Engineer: The target is a YCII-related domain-containing protein from Dothideomycetes: MLSSSLARSSAGRIFRAPPALSPSRSSGVNVVRPRSQVRSVTAATRTMATSTGKKLEWLAVIPDHEGAIQKRLEVRSKHLEGVMPLHAENKIVMGGAFFSHPPAEGETPPPMIGSALVVYAETKEEVMQILEKDIYNTSGVWDLSKIQIWPFKSAVRSDISATA

The starting minibinder is: NERRERIEKEKKELLNALAKKMDKFSDIHIALFEAGIAVKSEAYKELMEADDKYVEKFEKRMDKLDKLLQ

The two are predicted to dock like this:
Amino acid sequence: MLSSSLARSSAGRIFRAPPALSPSRSSGVNVVRPRSQVRSVTAATRTMATSTGKKLEWLAVIPDHEGAIQKRLEVRSKHLEGVMPLHAENKIVMGGAFFSHPPAEGETPPPMIGSALVVYAETKEEVMQILEKDIYNTSGVWDLSKIQIWPFKSAVRSDISATA
Amino acid sequence: NERRERIEKEKKELLNALAKKMDKFSDIHIALFEAGIAVKSEAYKELMEADDKYVEKFEKRMDKLDKLLQ
Repeated sequence: MLSSSLARSSAGRIFRAPPALSPSRSSGVNVVRPRSQVRSVTAATRTMATSTGKKLEWLAVIPDHEGAIQKRLEVRSKHLEGVMPLHAENKIVMGGAFFSHPPAEGETPPPMIGSALVVYAETKEEVMQILEKDIYNTSGVWDLSKIQIWPFKSAVRSDISATA
Repeated sequence: NERRERIEKEKKELLNALAKKMDKFSDIHIALFEAGIAVKSEAYKELMEADDKYVEKFEKRMDKLDKLLQ
């Protein structure tokens, strides 16, 4: 639901998508980070490899907590306020809400049940830090214990709003 | 039971109105961003203040309805 901004970090122009699937596109961008899994099981110092500076895409799918729709709507503008600068910095390159079913005409509120994002970053830990700071996480919209996150490579992207 | 149904209907109507209002706030937010208007700008502050005021009013109304269901 990031709309028609954005052409600057990728080829092509981007318009704000209408709610082509009918839900108002509410924001669906949100974050989880459990604490680092590295525990003090050992005292052995392990130097974290300094990243090589090479970024890649990360596909994140984050379900909402059951019943979160009200809170999601309430904090959506604050969520956008946090996301849009990250988008301008080319850190969040795609984001939106996903639904339990294709929204029916007149269905309200839209049946949003989570967020899907593509984050451009060097490491999974960097992605999780971004997601954990998001108000959707801190306000209890996202169920971050259920995040699915994968390194990802976009092969194609189209400007959907060009069909409006 | 009929009373509970009426209250639940009113809650759904409030939630629907919130969804529509948040769409409008989001449209303005995105338009400001696309125009290059800074996040600290007066226009952004006015938008966020209006958003906060609407949410506060919505929450008070919703809380009242929730109490009637208890």

Analyst: Every structure and every effect on binding here comes from computation, not measurement.

Engineer: How does K12Y+V39A in the binder affect binding?

Analyst: Predicted binding suffers, so the starting design stays. Y12 hydrogen-bonds to the backbone of target T108, which lysine only grazed, and rests against P109. In the binder's loop, A39 loses a faint touch on target P85. These contacts don't readily explain the decline.

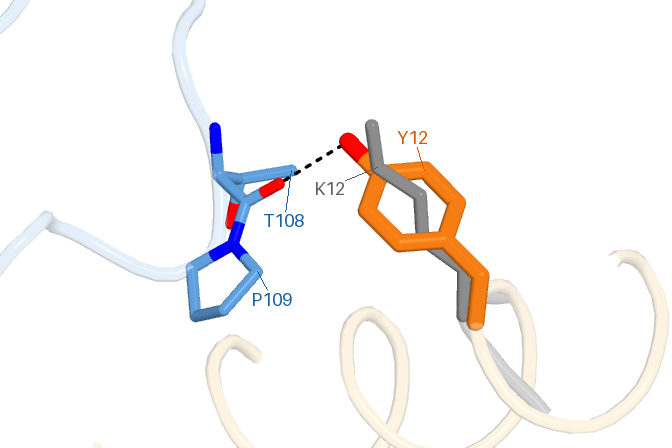
K12Y near target T108 and P109, with the old side chain gray, the new one orange and target residues blue. Here and below, any dashes link polar atoms that lie close in one sampled model; the text goes by what most predictions agree on, which may be fewer bonds.

Engineer: Is L18I+D52Y better, worse or a tie?

Analyst: Worse, as modelled. On the first helix, I18 keeps target L73 and adds E74, but binder M22 leaves L73. On the second, Y52 gives up a salt bridge to target K78. Either substitution could be responsible.

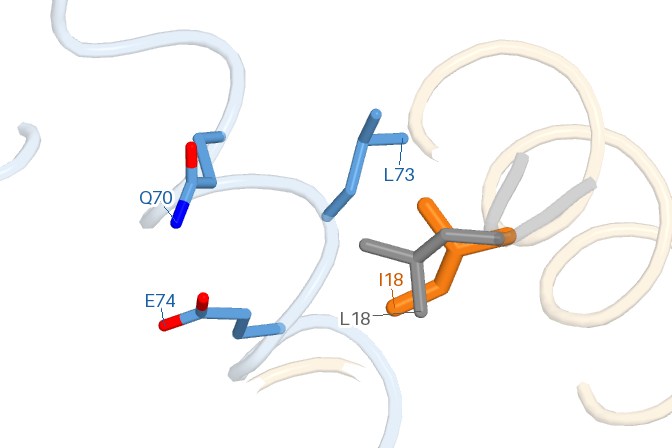
L18I beside target Q70, L73 and E74.

Engineer: Does L15A+F58Y bind more tightly than the best design so far?

Analyst: No, predicted binding is far weaker. Binder L15 originally nestles against target Q70, L73 and P109, and binder F58 against Q70 and E74. The new design has no reliable placement, so lost hydrophobic packing is only a guess.

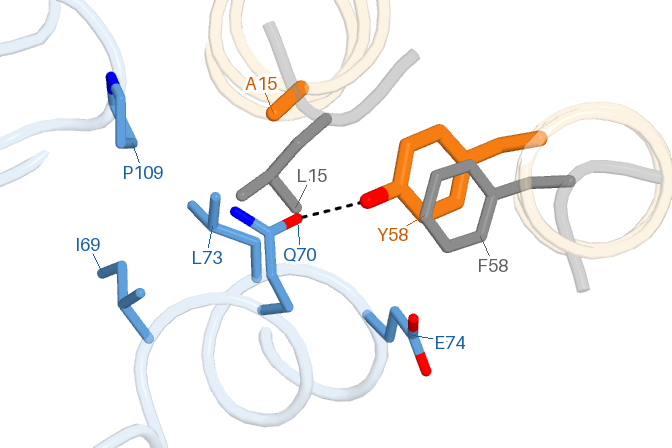
L15A+F58Y with target Q70, L73, E74 and P109.

Engineer: I need something at least as good as the best design so far. Does D23E+D52S qualify?

Analyst: Yes, it is predicted to match the starting design, which stays. The binder shifts and loses its salt bridges to target R76 and K78, suggesting that neither is indispensable.

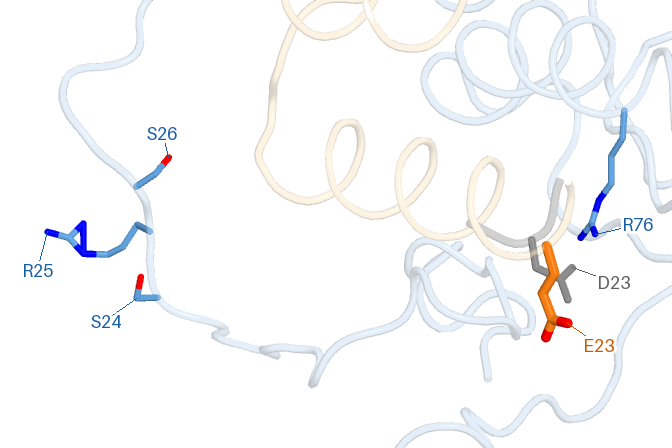
D23E near target R25 and R76.

Engineer: Gain, loss or no change from N16D+F58Q?

Analyst: A large predicted loss. D16 still meets target T108, but Q58 lets go of target Q70 and E74, and binder L15 leaves L73. Contacts gained elsewhere apparently cannot compensate. Removing the aromatic ring is a plausible cause, though it isn't isolated.

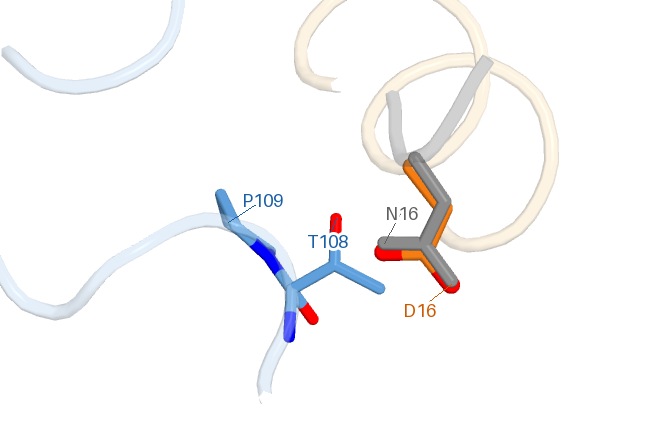
N16D beside target T108 and P109.

Engineer: Would M22I+F58L outcompete the best design so far?

Analyst: No, it would be expected to lose. Binder position 22 trades target L73 for R76, while L58 only skims target Q70 and E74. Leucine is hydrophobic but may lack the reach of phenylalanine.

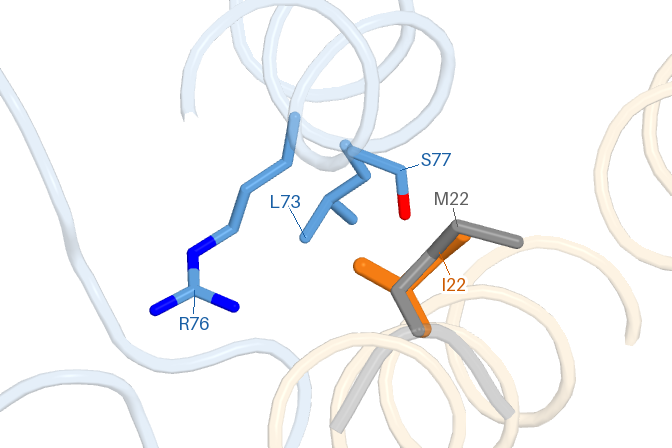
M22I with target L73, R76 and S77.

Engineer: Characterise the effect of L15Y+D23Q.

Analyst: Computed binding suffers badly. Y15 hydrogen-bonds to target Q70 but abandons L73 and P109, while Q23 holds target R76 by a hydrogen bond in place of the salt bridge. The binder shifts, and its F58 loses target E74.

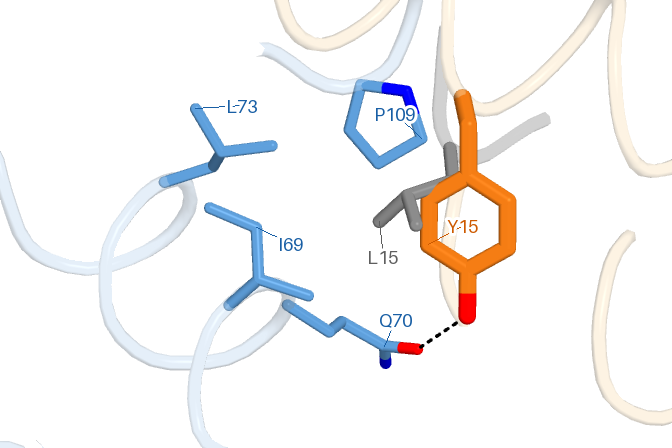
L15Y among target I69, Q70, L73 and P109.

Engineer: Tag L15F+E59D as better, worse or a tie.

Analyst: Far worse, by prediction. F15 retains leucine's partners and adds target I69, but the binder moves and its F58 again loses target E74. D59 stops resting against E74 while keeping a like charge nearby. A ring at binder position 15 may be too bulky to preserve the fit.

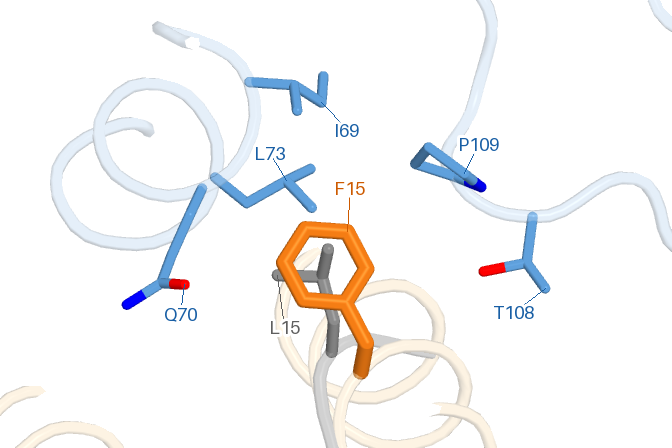
L15F among target I69, Q70, L73 and P109.

Engineer: Does M22E+D23E bind more tightly than the best design so far?

Analyst: Yes, predicted binding is tighter, and both substitutions carry forward. E22 keeps methionine's contact with target L73, lies along R76 and hydrogen-bonds to the S77 backbone. E23 gives up the R76 salt bridge. Binder H29 also engages S77, and binder D51 swaps its S77 hydrogen bond for a bridge to target K78. Glutamate may suit position 22 by combining a stem that packs with a polar tip.

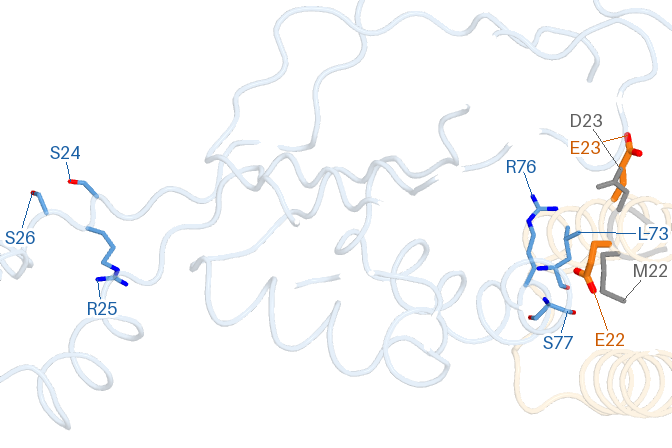
M22E+D23E near target L73, R76 and S77.

Engineer: Does F33L+D52Y at least match that new design?

Analyst: No, it is predicted to fall far short. Binder F33 spans target M84, H87 and A88, whereas leucine reaches only M84. Y52 replaces its salt bridge with packing against target K78 and a hydrogen bond to E81. Binder E22 also loses its contacts, so the damage may be spread out.

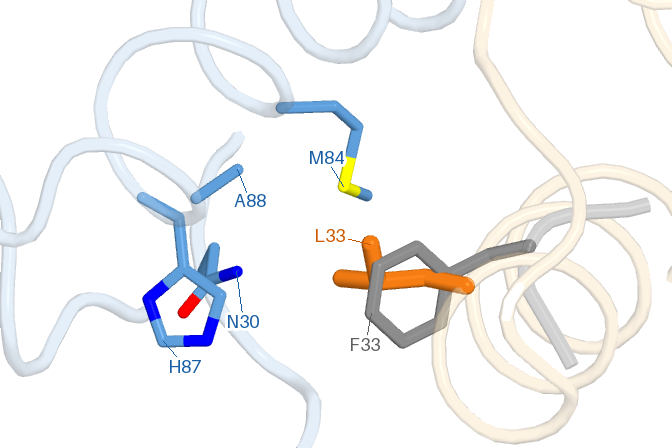
F33L beside target M84, H87 and A88.

Engineer: Gain, loss or no change from E22N+S26G?

Analyst: Essentially no predicted change, so neither is kept. N22 stays against target R76 and forms hydrogen bonds with R76 and the L73 backbone, perhaps offsetting the one lost with S77. Binder position 26 only brushes target R76 and L80 either way.

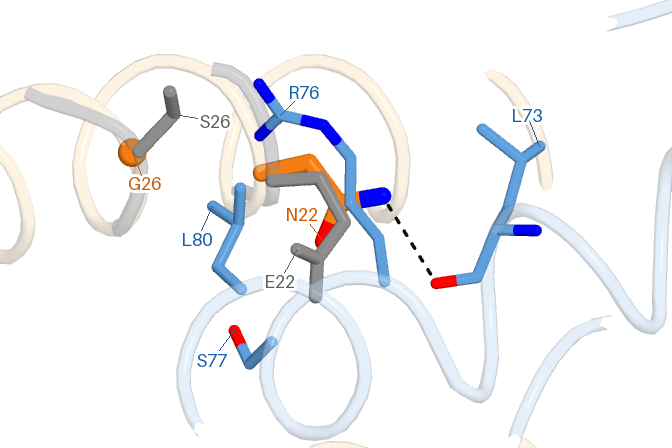
E22N+S26G near target L73, R76, S77 and L80, with the old binder laid onto the new pose.

Engineer: Would F33W+E59P outcompete the best design so far?

Analyst: No, it would be expected to lose heavily. W33 keeps target M84 and A88 but misses H87, P59 nearly leaves target E74, and binder H29 loses target S77. Proline may also distort the second helix, since it lacks a backbone amide hydrogen.

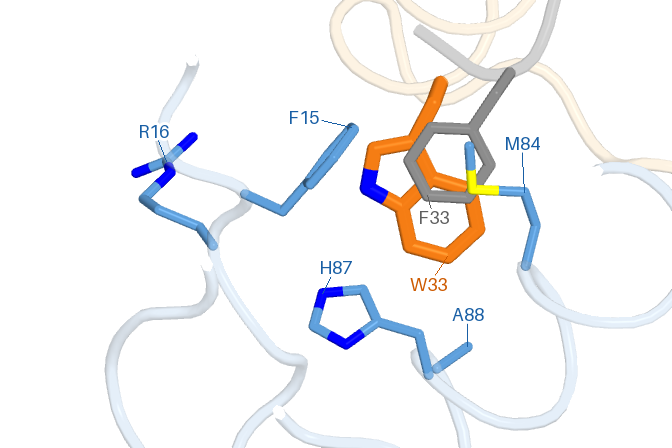
F33W beside target M84, H87 and A88.

Engineer: What does N16F+F33Y do to binding?

Analyst: Predicted binding is about the same, and neither carries forward. F16 touches target T108, as asparagine did. Y33 preserves phenylalanine's contacts and adds hydrogen bonds to target H87 and the A88 backbone. Those may merely repay the cost of taking a hydroxyl out of water.

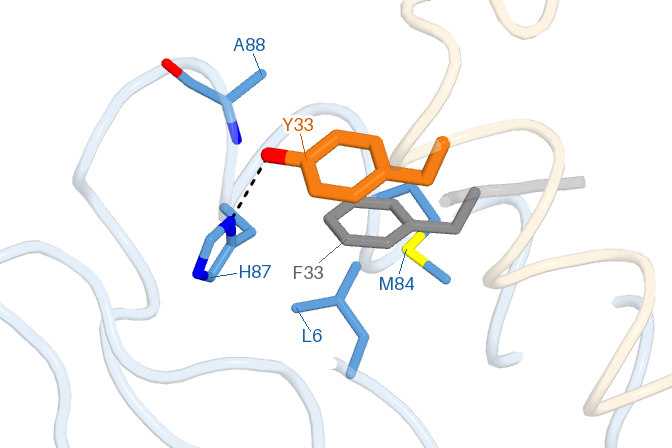
F33Y with target M84, H87 and A88.

Engineer: Better, worse or a tie for F25H+D51M?

Analyst: Worse, as computed. H25 sits more firmly against target S77 than phenylalanine did, but M51 loses the bridge to target K78 and most of its S77 contact. Binder H29 leaves S77 too. An uncharged side chain may be a poorer partner for that lysine.

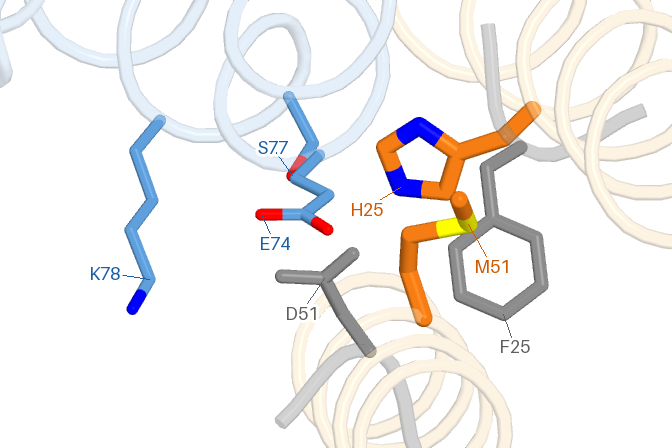
F25H+D51M near target E74, S77 and K78.

Engineer: Does N16A+D63S bind more tightly than the best design so far?

Analyst: Yes, modelled binding is tighter, and both are kept. A16 stays against target T108 and adds a hydrogen bond from its own backbone, while binder V39 gains target E81. Binder position 63 has no lasting contact before or after. Alanine, being small and helix-friendly, may allow a closer fit, but the credit belongs to the pair.

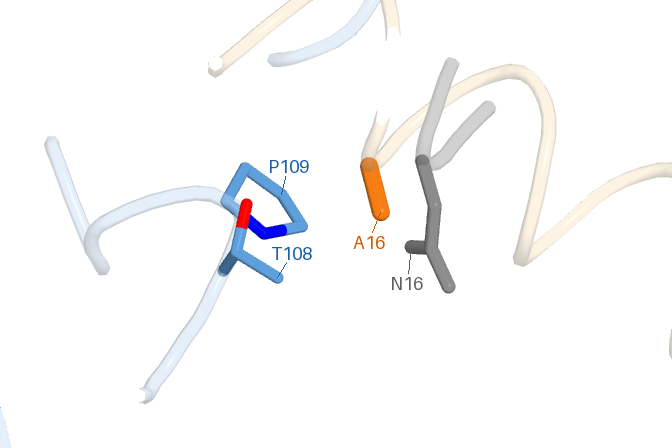
N16A beside target T108 and P109.

Engineer: With that design as the bar, does E23D+E59K clear it?

Analyst: No, it is predicted to fall short. D23 trades a faint touch on target S5 for the R76 salt bridge, but the binder shifts, losing A16's hydrogen bond and E22's packing against target L73 and R76. K59 removes the like-charge pairing with target E74 only to create one with K71.

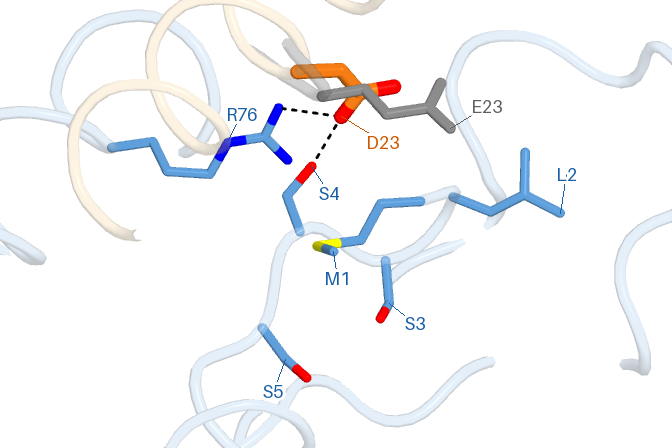
E23D near target S5 and R76.

Engineer: Gain, loss or no change from E22T+E34D?

Analyst: A predicted loss. T22 scarcely reaches target L73 and R76, and both it and binder H29 lose hydrogen bonding to target S77. Binder position 34 has no steady partner either way, so the short, branched threonine is the likelier cause.

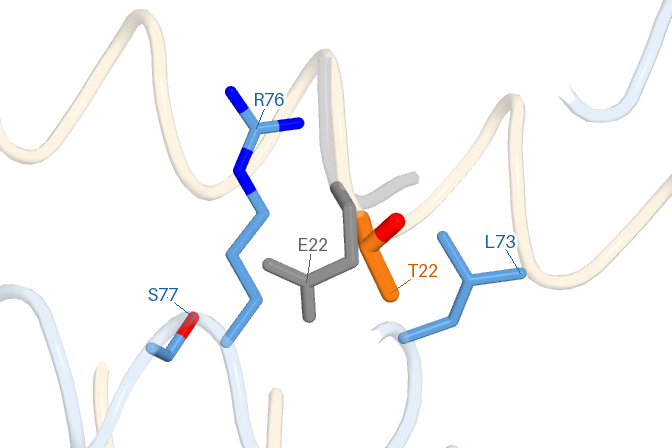
E22T with target L73, R76 and S77.

Engineer: Would H29Q+Y44F outcompete the best design so far?

Analyst: No, the prediction is that it would lose. Q29 still holds target S77 but lacks histidine's contacts with L80 and E81. F44, without tyrosine's hydroxyl, also loses target E81, and the binder shifts. Poorer coverage around E81 may explain it.

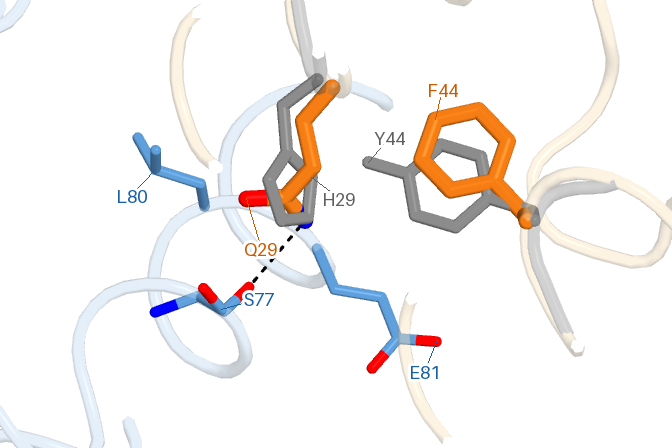
H29Q+Y44F near target S77, L80 and E81, with the old binder laid onto the new pose.

Engineer: Characterise the effect of E23D+V55I.

Analyst: Predicted binding suffers greatly. I55 meets target E74 as valine did. D23 again bridges to target R76, while binder E22's packing and A16's hydrogen bond again disappear. Binder positions 22 and 23 may compete for that arginine, though isoleucine's extra bulk could also matter.

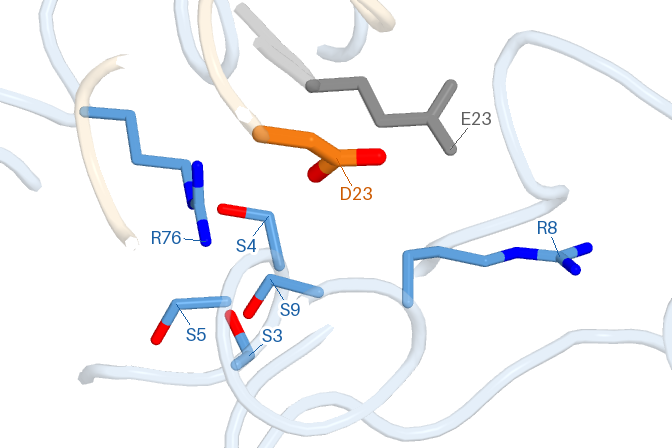
E23D with target S5, R8 and R76.

Engineer: Which design is best overall?

Analyst: The one carrying N16A+M22E+D23E+D63S. It is predicted to bind far better than the start, with a confidently modelled interface: NERRERIEKEKKELLAALAKKEEKFSDIHIALFEAGIAVKSEAYKELMEADDKYVEKFEKRMSKLDKLLQ

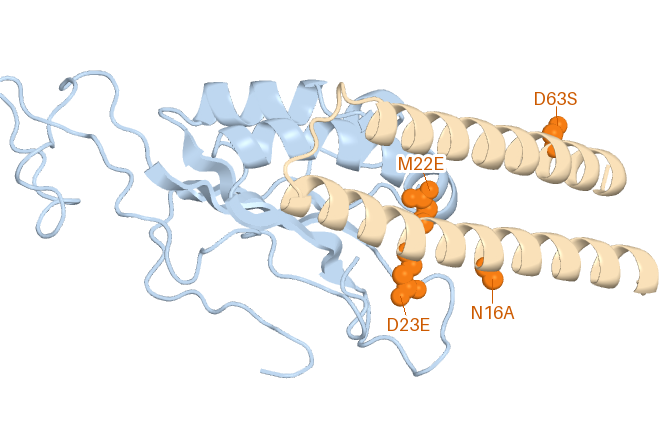
The final complex, with the target pale blue, the binder pale orange and side chains that differ from the start as orange spheres.

Engineer: What does this target want from a binder?

Analyst: The substitutions come in pairs, so preferences at single positions are inferences. The predictions favor binder L15 against target Q70, L73 and P109, and binder F58 across target Q70 and E74. They favor phenylalanine at binder position 33 over target M84, H87 and A88, with tyrosine tolerated, and alanine at 16 beside target T108.

Between those patches, they favor polar side chains that also pack: binder E22, or possibly asparagine, near target L73 and R76; binder H29 and Y44 around target E81; and binder D51 beside target K78. Alongside E22, glutamate is preferred to aspartate at binder position 23.

In the binder, they argue against alanine or aromatics at 15, replacing F58, leucine or tryptophan at 33, isoleucine or threonine at 22, tyrosine at 52 and proline at 59. An added salt bridge or hydrogen bond is not expected to guarantee tighter binding, especially when it disturbs the packing around it.